Replacements in a minibinder against 7,8-dihydroneopterin aldolase

The starting design was a 91-residue minibinder set against a strand and a helix of 7,8-dihydroneopterin aldolase, a folate-pathway enzyme, from the Bacteroidota/Chlorobiota group. All structures and binding effects here came from computation rather than measurement.

Target sequence: MKKSLTKLTIKNLEFYAFHGVKDEEKKLGGRYQMDLELYYDSTNAIANDKLSSALNFEDILYTIAGELSQKNFNLIETLAHQILSVVADNYPILSKAIVRIRKFNIPFKGILDYIETEQYFERD

Starting design: MKKKGEKNRVVLPIHIYPDGNGIPVAKAIIFIVPPDADEEEAQKKIDEIVEKQAEEFALEVAGKSVKDLDVTIEVEKRPDFEVVKITLRKK

The binder's second strand paired with the target's, I30 and I32 making backbone hydrogen bonds to target E14, Y16 and F18. Its first helix covered the rings of target Y16 and F18. V10 and F81 lay against the target helix around A65, and loop residues N8 and D80 hydrogen-bonded to target S69. Below, residues belong to the binder unless marked as the target's, and the template is the best design at the time.

Round 1. D38Q replaced a loop residue that had no lasting contact with the target. The predicted effect on binding was positive. Q38 made no lasting contact either, while I29 gained target E14 and I30 lost target L13. The contacts did not explain the improvement. D38Q entered the template.

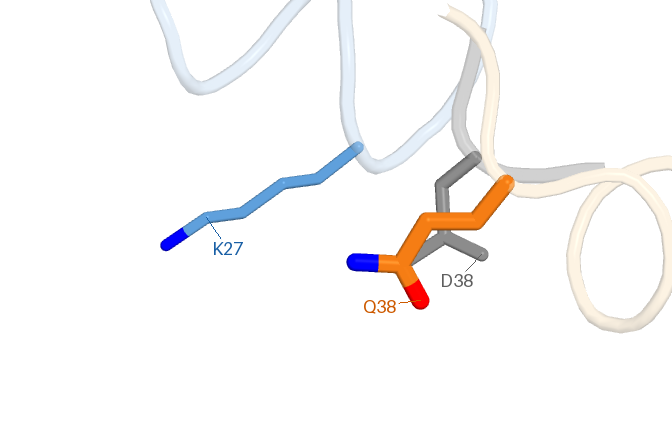
D38Q near target K27, with the old side chain gray, the new one orange and target residues blue, as in all close-ups. Each close-up shows one of several predicted models, with close polar atoms joined by dashes; some don't hold up in repeat predictions, and the text doesn't count them.

Round 2. K7R, I14F and D80N were made together. Loop residue K7 had touched target Q70, I14 on the first strand had grazed target L61, and D80 had hydrogen-bonded to target S69 and Q70. With these replacements, predicted affinity fell sharply. The binder shifted, R7 and N80 both lost target Q70, and F14 only brushed the target. N8 also lost its hydrogen bonds to target L68 and S69, which may have mattered, but no single replacement could be blamed.

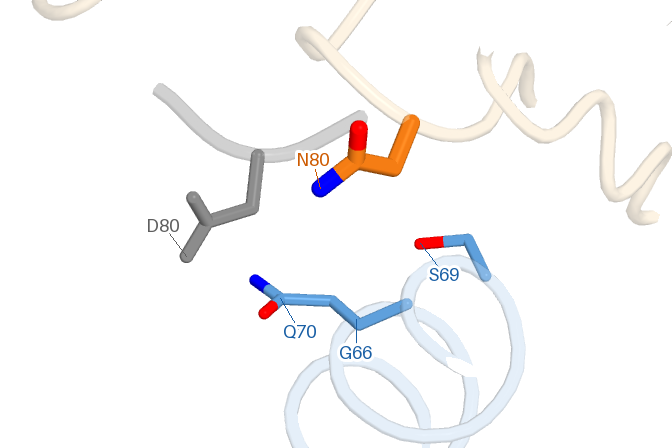
D80N with target G66, S69 and Q70, the old binder laid onto the new pose.

Round 3. Q53K put a positive charge on the first helix, where glutamine had made no steady target contact. The model suggested that it left affinity far lower than before. The variant could not be placed reliably on the target, so there were no contacts to interpret.

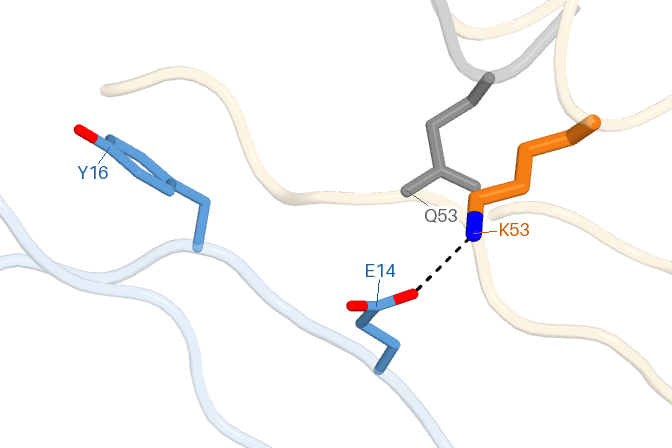
Q53K beside target E14 and Y16.

Round 4. A42T enlarged a helix residue that rested against target F18. The computed effect on binding was strongly negative. T42 still touched that ring, but the binder moved. Despite a new salt bridge from K27 to target E14, K7 lost target Q70 and N8 lost hydrogen bonds to target L68 and S69. A branched side chain probably crowded a spot that suited alanine.

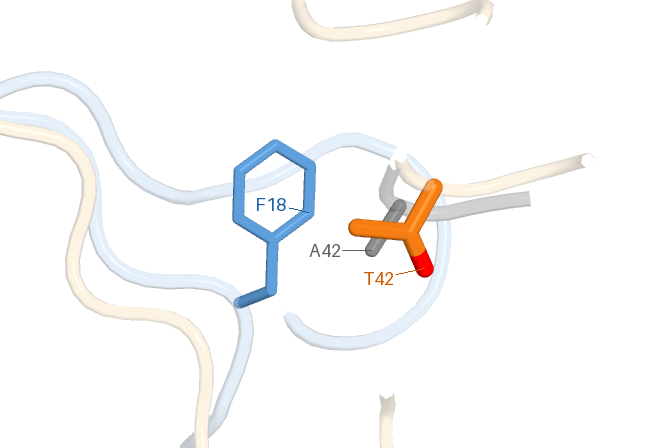
A42T beside target F18.

Round 5. F31M, A42Y and I46L changed a strand residue and two helix residues that all touched target F18, with F31 also touching target Y16. Predicted affinity dropped steeply, and no dependable binding arrangement emerged. Tyrosine at position 42 may have worsened the crowding inferred for threonine, though the three effects could not be separated.

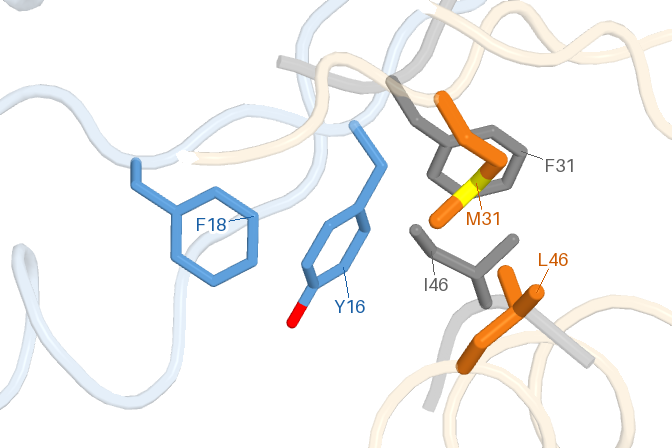
F31M and I46L with target Y16 and F18.

Round 6. F81Q replaced a ring on the fourth strand that lay across target Y62, A65 and G66. The model put affinity far below the template's and could not settle on a placement. Alanine and glycine leave a shallow, nonpolar patch on a helix, which a flat ring probably covered much better than a flexible amide.

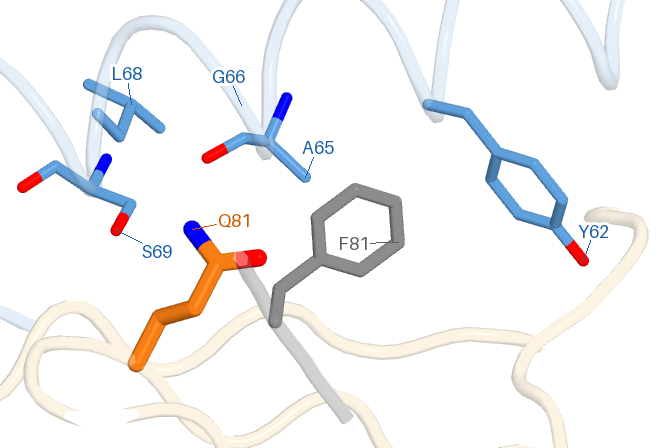
F81Q with target Y62, A65, G66 and S69, the variant laid onto the earlier design's pose.

Round 7. P18D on the first strand and I23P in a loop were combined with Q53K. None of the old residues had steady target contacts. The predicted effect on binding was positive. K53 formed a salt bridge with target E14, though it also sat near the like charge of target R31, while D18 and P23 made no lasting contact. Since Q53K alone had fared badly, the gain apparently needed one or both companions, perhaps acting through the binder's own fold. All three entered the template.

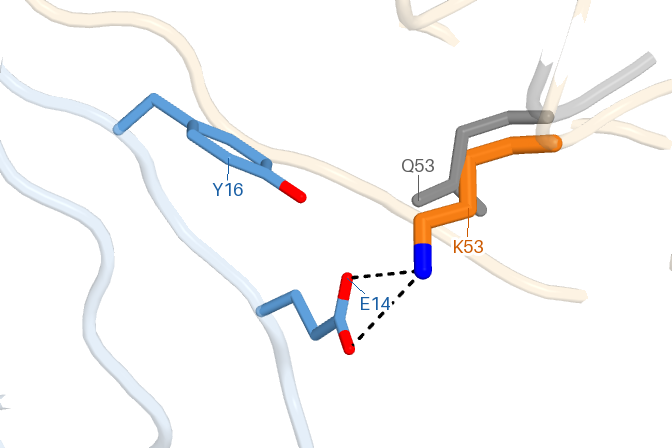
Q53K beside target E14 and Y16.

Round 8. V10F enlarged a first-strand residue nestled against target A65, L68 and S69. With phenylalanine there, predicted affinity fell. F10 reached target G66 but lost target L68. N8 lost hydrogen bonds to the backbone of target L68 and K71, and R78 left target Y62. The ring probably pushed its neighbors off the helix, a cost that new contacts at target G20 and V21 did not offset.

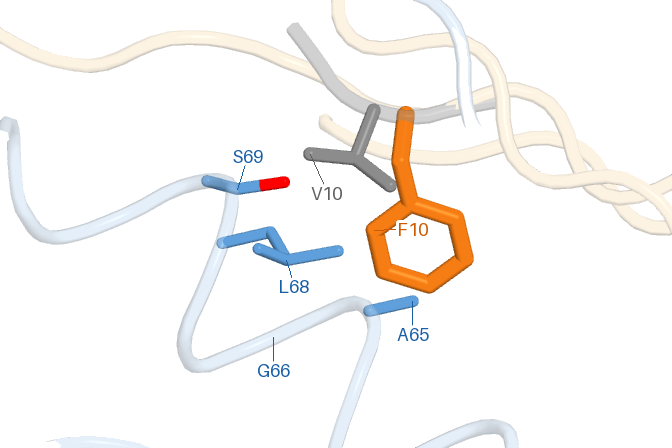
V10F with target A65, G66, L68 and S69.

Round 9. I49Y, F81Y and V83A were tried together. Helix residue I49 had touched target Y16, F81 had covered target Y62, A65 and G66, and nearby V83 had met target Y62. The model suggested lower affinity than before. Y49 additionally reached target L28, but Y81 lost target G66, A83 only skimmed target Y62, and R78 lost that tyrosine. Thinner coverage of the target helix was a plausible cause.

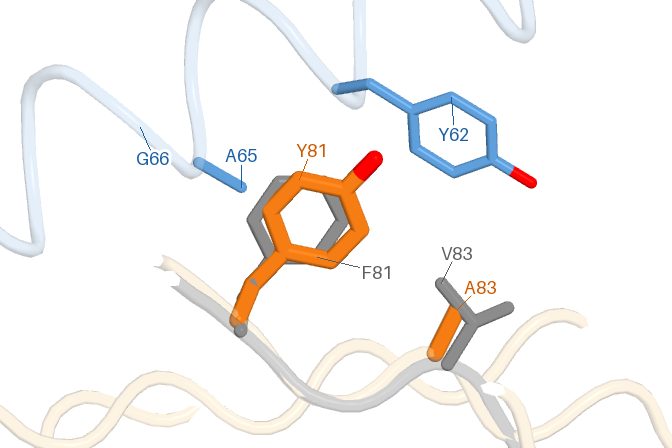
F81Y and V83A with target Y62, A65 and G66.

Round 10. L12W, A28L and Q38N came next. On the strands, L12 had leaned on target L61 and Y62, and A28 had grazed target L13, E14 and L61. Q38 had no steady contact. The computed effect on binding was strongly negative. W12 extended to target A65, which V10 lost, L28 settled against target L13, and N38 stayed clear. The added bulk may have crowded the interface, but no replacement was isolated.

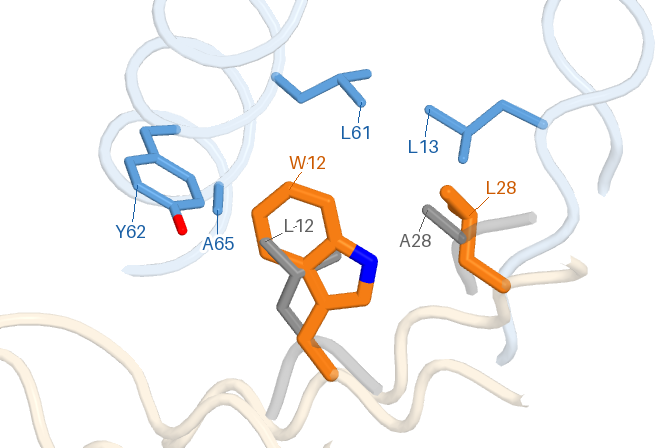
L12W and A28L with target L13, L61, Y62 and A65.

Round 11. V83I added a carbon to a side chain touching target Y62. Predicted affinity held about steady. I83 kept the contact, and K45 picked up target L28. Either branched, nonpolar residue seemed adequate here, and the template kept valine.

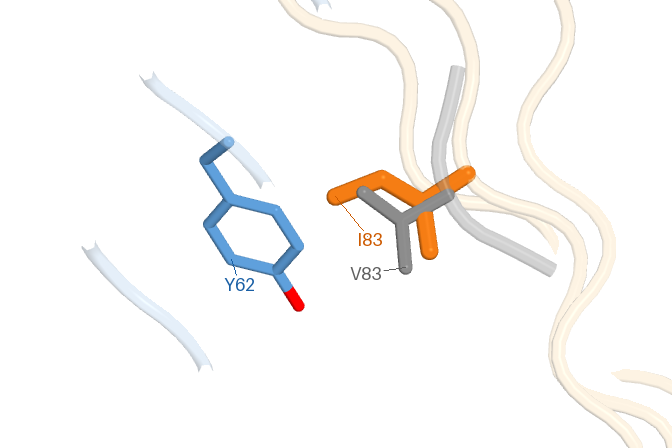
V83I beside target Y62.

Round 12. K45H, I49F and D80A altered helix contacts with target F18 and Y16, respectively, and a loop residue hydrogen-bonded to target S69 and Q70. The modelled affinity ended lower than before. H45 and F49 kept the same partners and found no new ones. A80 retained the backbone bond to target S69 but lost the bond to target Q70, one possible source of the decline.

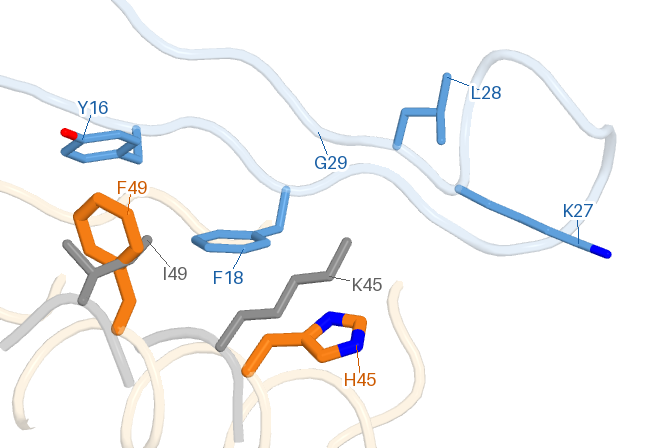
K45H and I49F with target Y16, F18 and L28.

Round 13. I29H, F31L and I46L were combined. On the pairing strand, I29 had touched target Y16 and F31 both target Y16 and F18, while I46 had met target F18 from the helix. The predicted effect on binding was negative. H29 touched target E14 instead, and K53 gained a hydrogen bond to target Y16. L46 kept target F18, but L31 and A42 lost it, suggesting a looser enclosure of that ring.

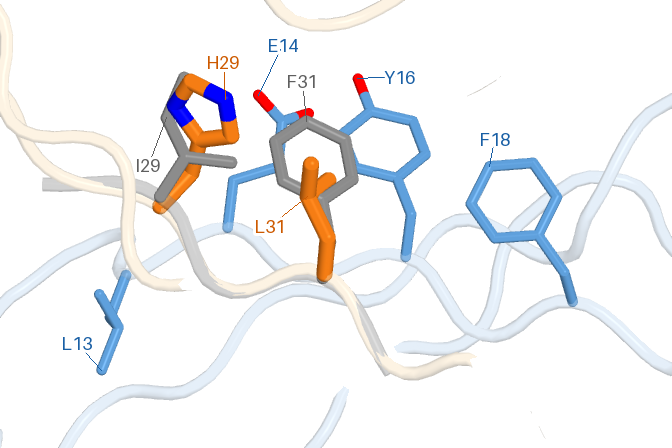
F31L and I29H with target E14, Y16 and F18.

Round 14. F31Y added a hydroxyl to the ring that touched target Y16 and F18. With tyrosine there, predicted affinity declined. Y31 kept target Y16 but lost target F18, as L31 had, although I29 gained target E14 and I30 target L61. This lone replacement suggested that phenylalanine fitted best because it reached both rings without bringing a polar group into a greasy cluster.

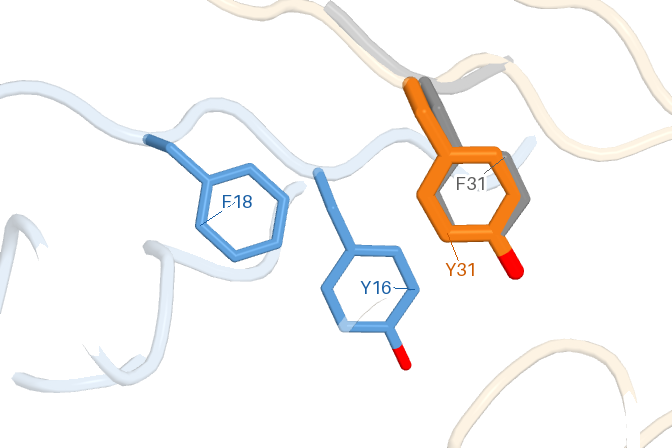
F31Y with target Y16 and F18.

Round 15. D36N neutralized a loop residue that only brushed target G20. The model left affinity roughly where it was. N36 had no steady contact, so this peripheral charge probably contributed little. The template kept aspartate.

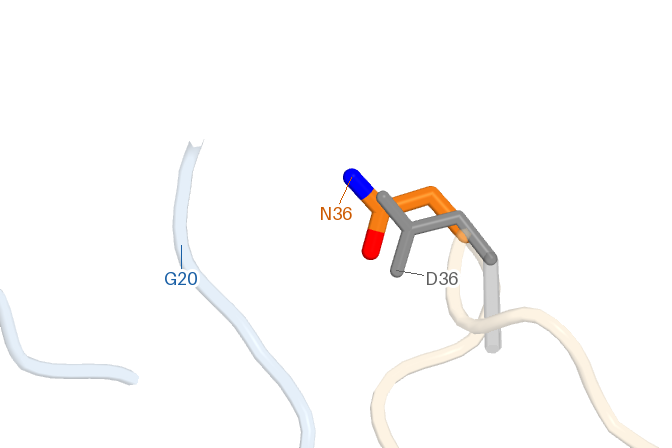
D36N near target G20.

Round 16. V10A joined F81Y and V83A. V10 had touched target A65, L68 and S69, F81 target Y62, A65 and G66, and V83 target Y62. The computed effect on binding was strongly negative. A10 kept only target A65, and although A83 still touched target Y62, R78 again lost it and Y81 again missed target G66. The drop exceeded that in round 9, consistent with alanine underfilling position 10, though that round had also carried I49Y.

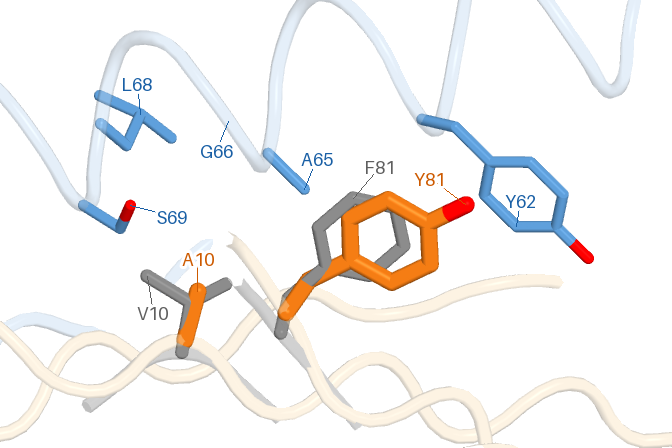
F81Y and V10A with target Y62, A65, G66, L68 and S69.

Round 17. K53I replaced the lysine that paired with target E14 and sat near target R31. Predicted affinity fell sharply, and the complex could not be modelled with confidence. Isoleucine cannot form the salt bridge, but earlier templates had docked with glutamine, so a nonpolar side chain in charged surroundings was probably part of the problem.

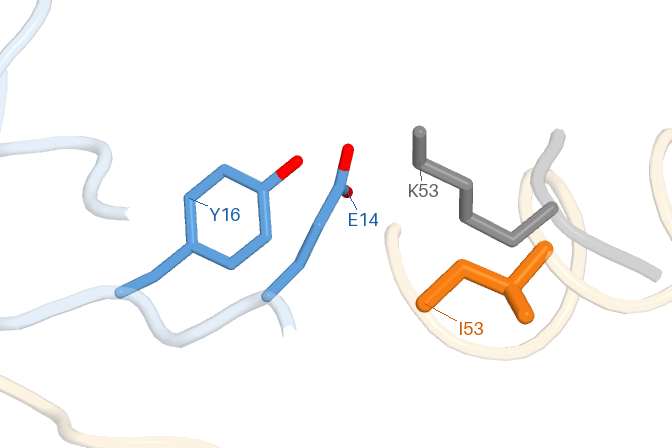
K53I with target E14 and Y16, the variant laid onto the earlier design's pose.

The best design was the round 7 template, carrying P18D, I23P, D38Q and Q53K. Its interface was modelled with confidence, and its predicted binding was far better than the start's.

Final design: MKKKGEKNRVVLPIHIYDDGNGPPVAKAIIFIVPPDAQEEEAQKKIDEIVEKKAEEFALEVAGKSVKDLDVTIEVEKRPDFEVVKITLRKK

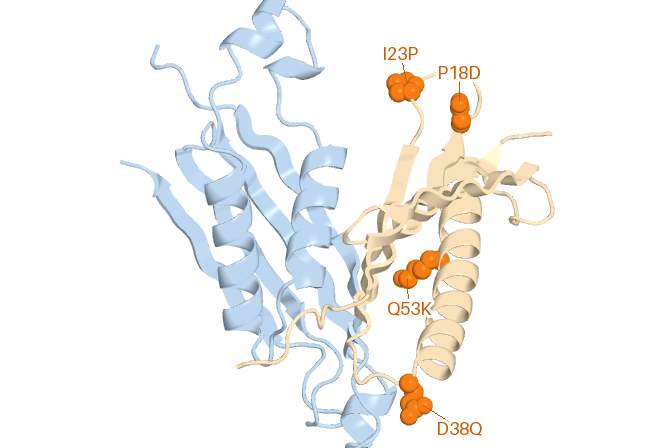
The final complex, with the target pale blue, the binder pale orange and the side chains that differ from the start as orange spheres.

Overall, the predictions favored a binder that paired I30 and I32 with the target's strand and enclosed target Y16 and F18, using phenylalanine at 31, a small residue at 42 and the aliphatic I29, I46 and I49. Against the target helix, they favored valine at 10, phenylalanine at 81 and valine or isoleucine at 83, with hydrogen bonds from N8 and D80 around target S69. Lysine at 53 suited target E14, but helped only in the company of P18D and I23P. The predictions argued against added bulk at 10 or 42, a hydroxyl at 31, an amide at 81 and isoleucine at 53, and against gaining new contacts at the expense of the N8 hydrogen bonds.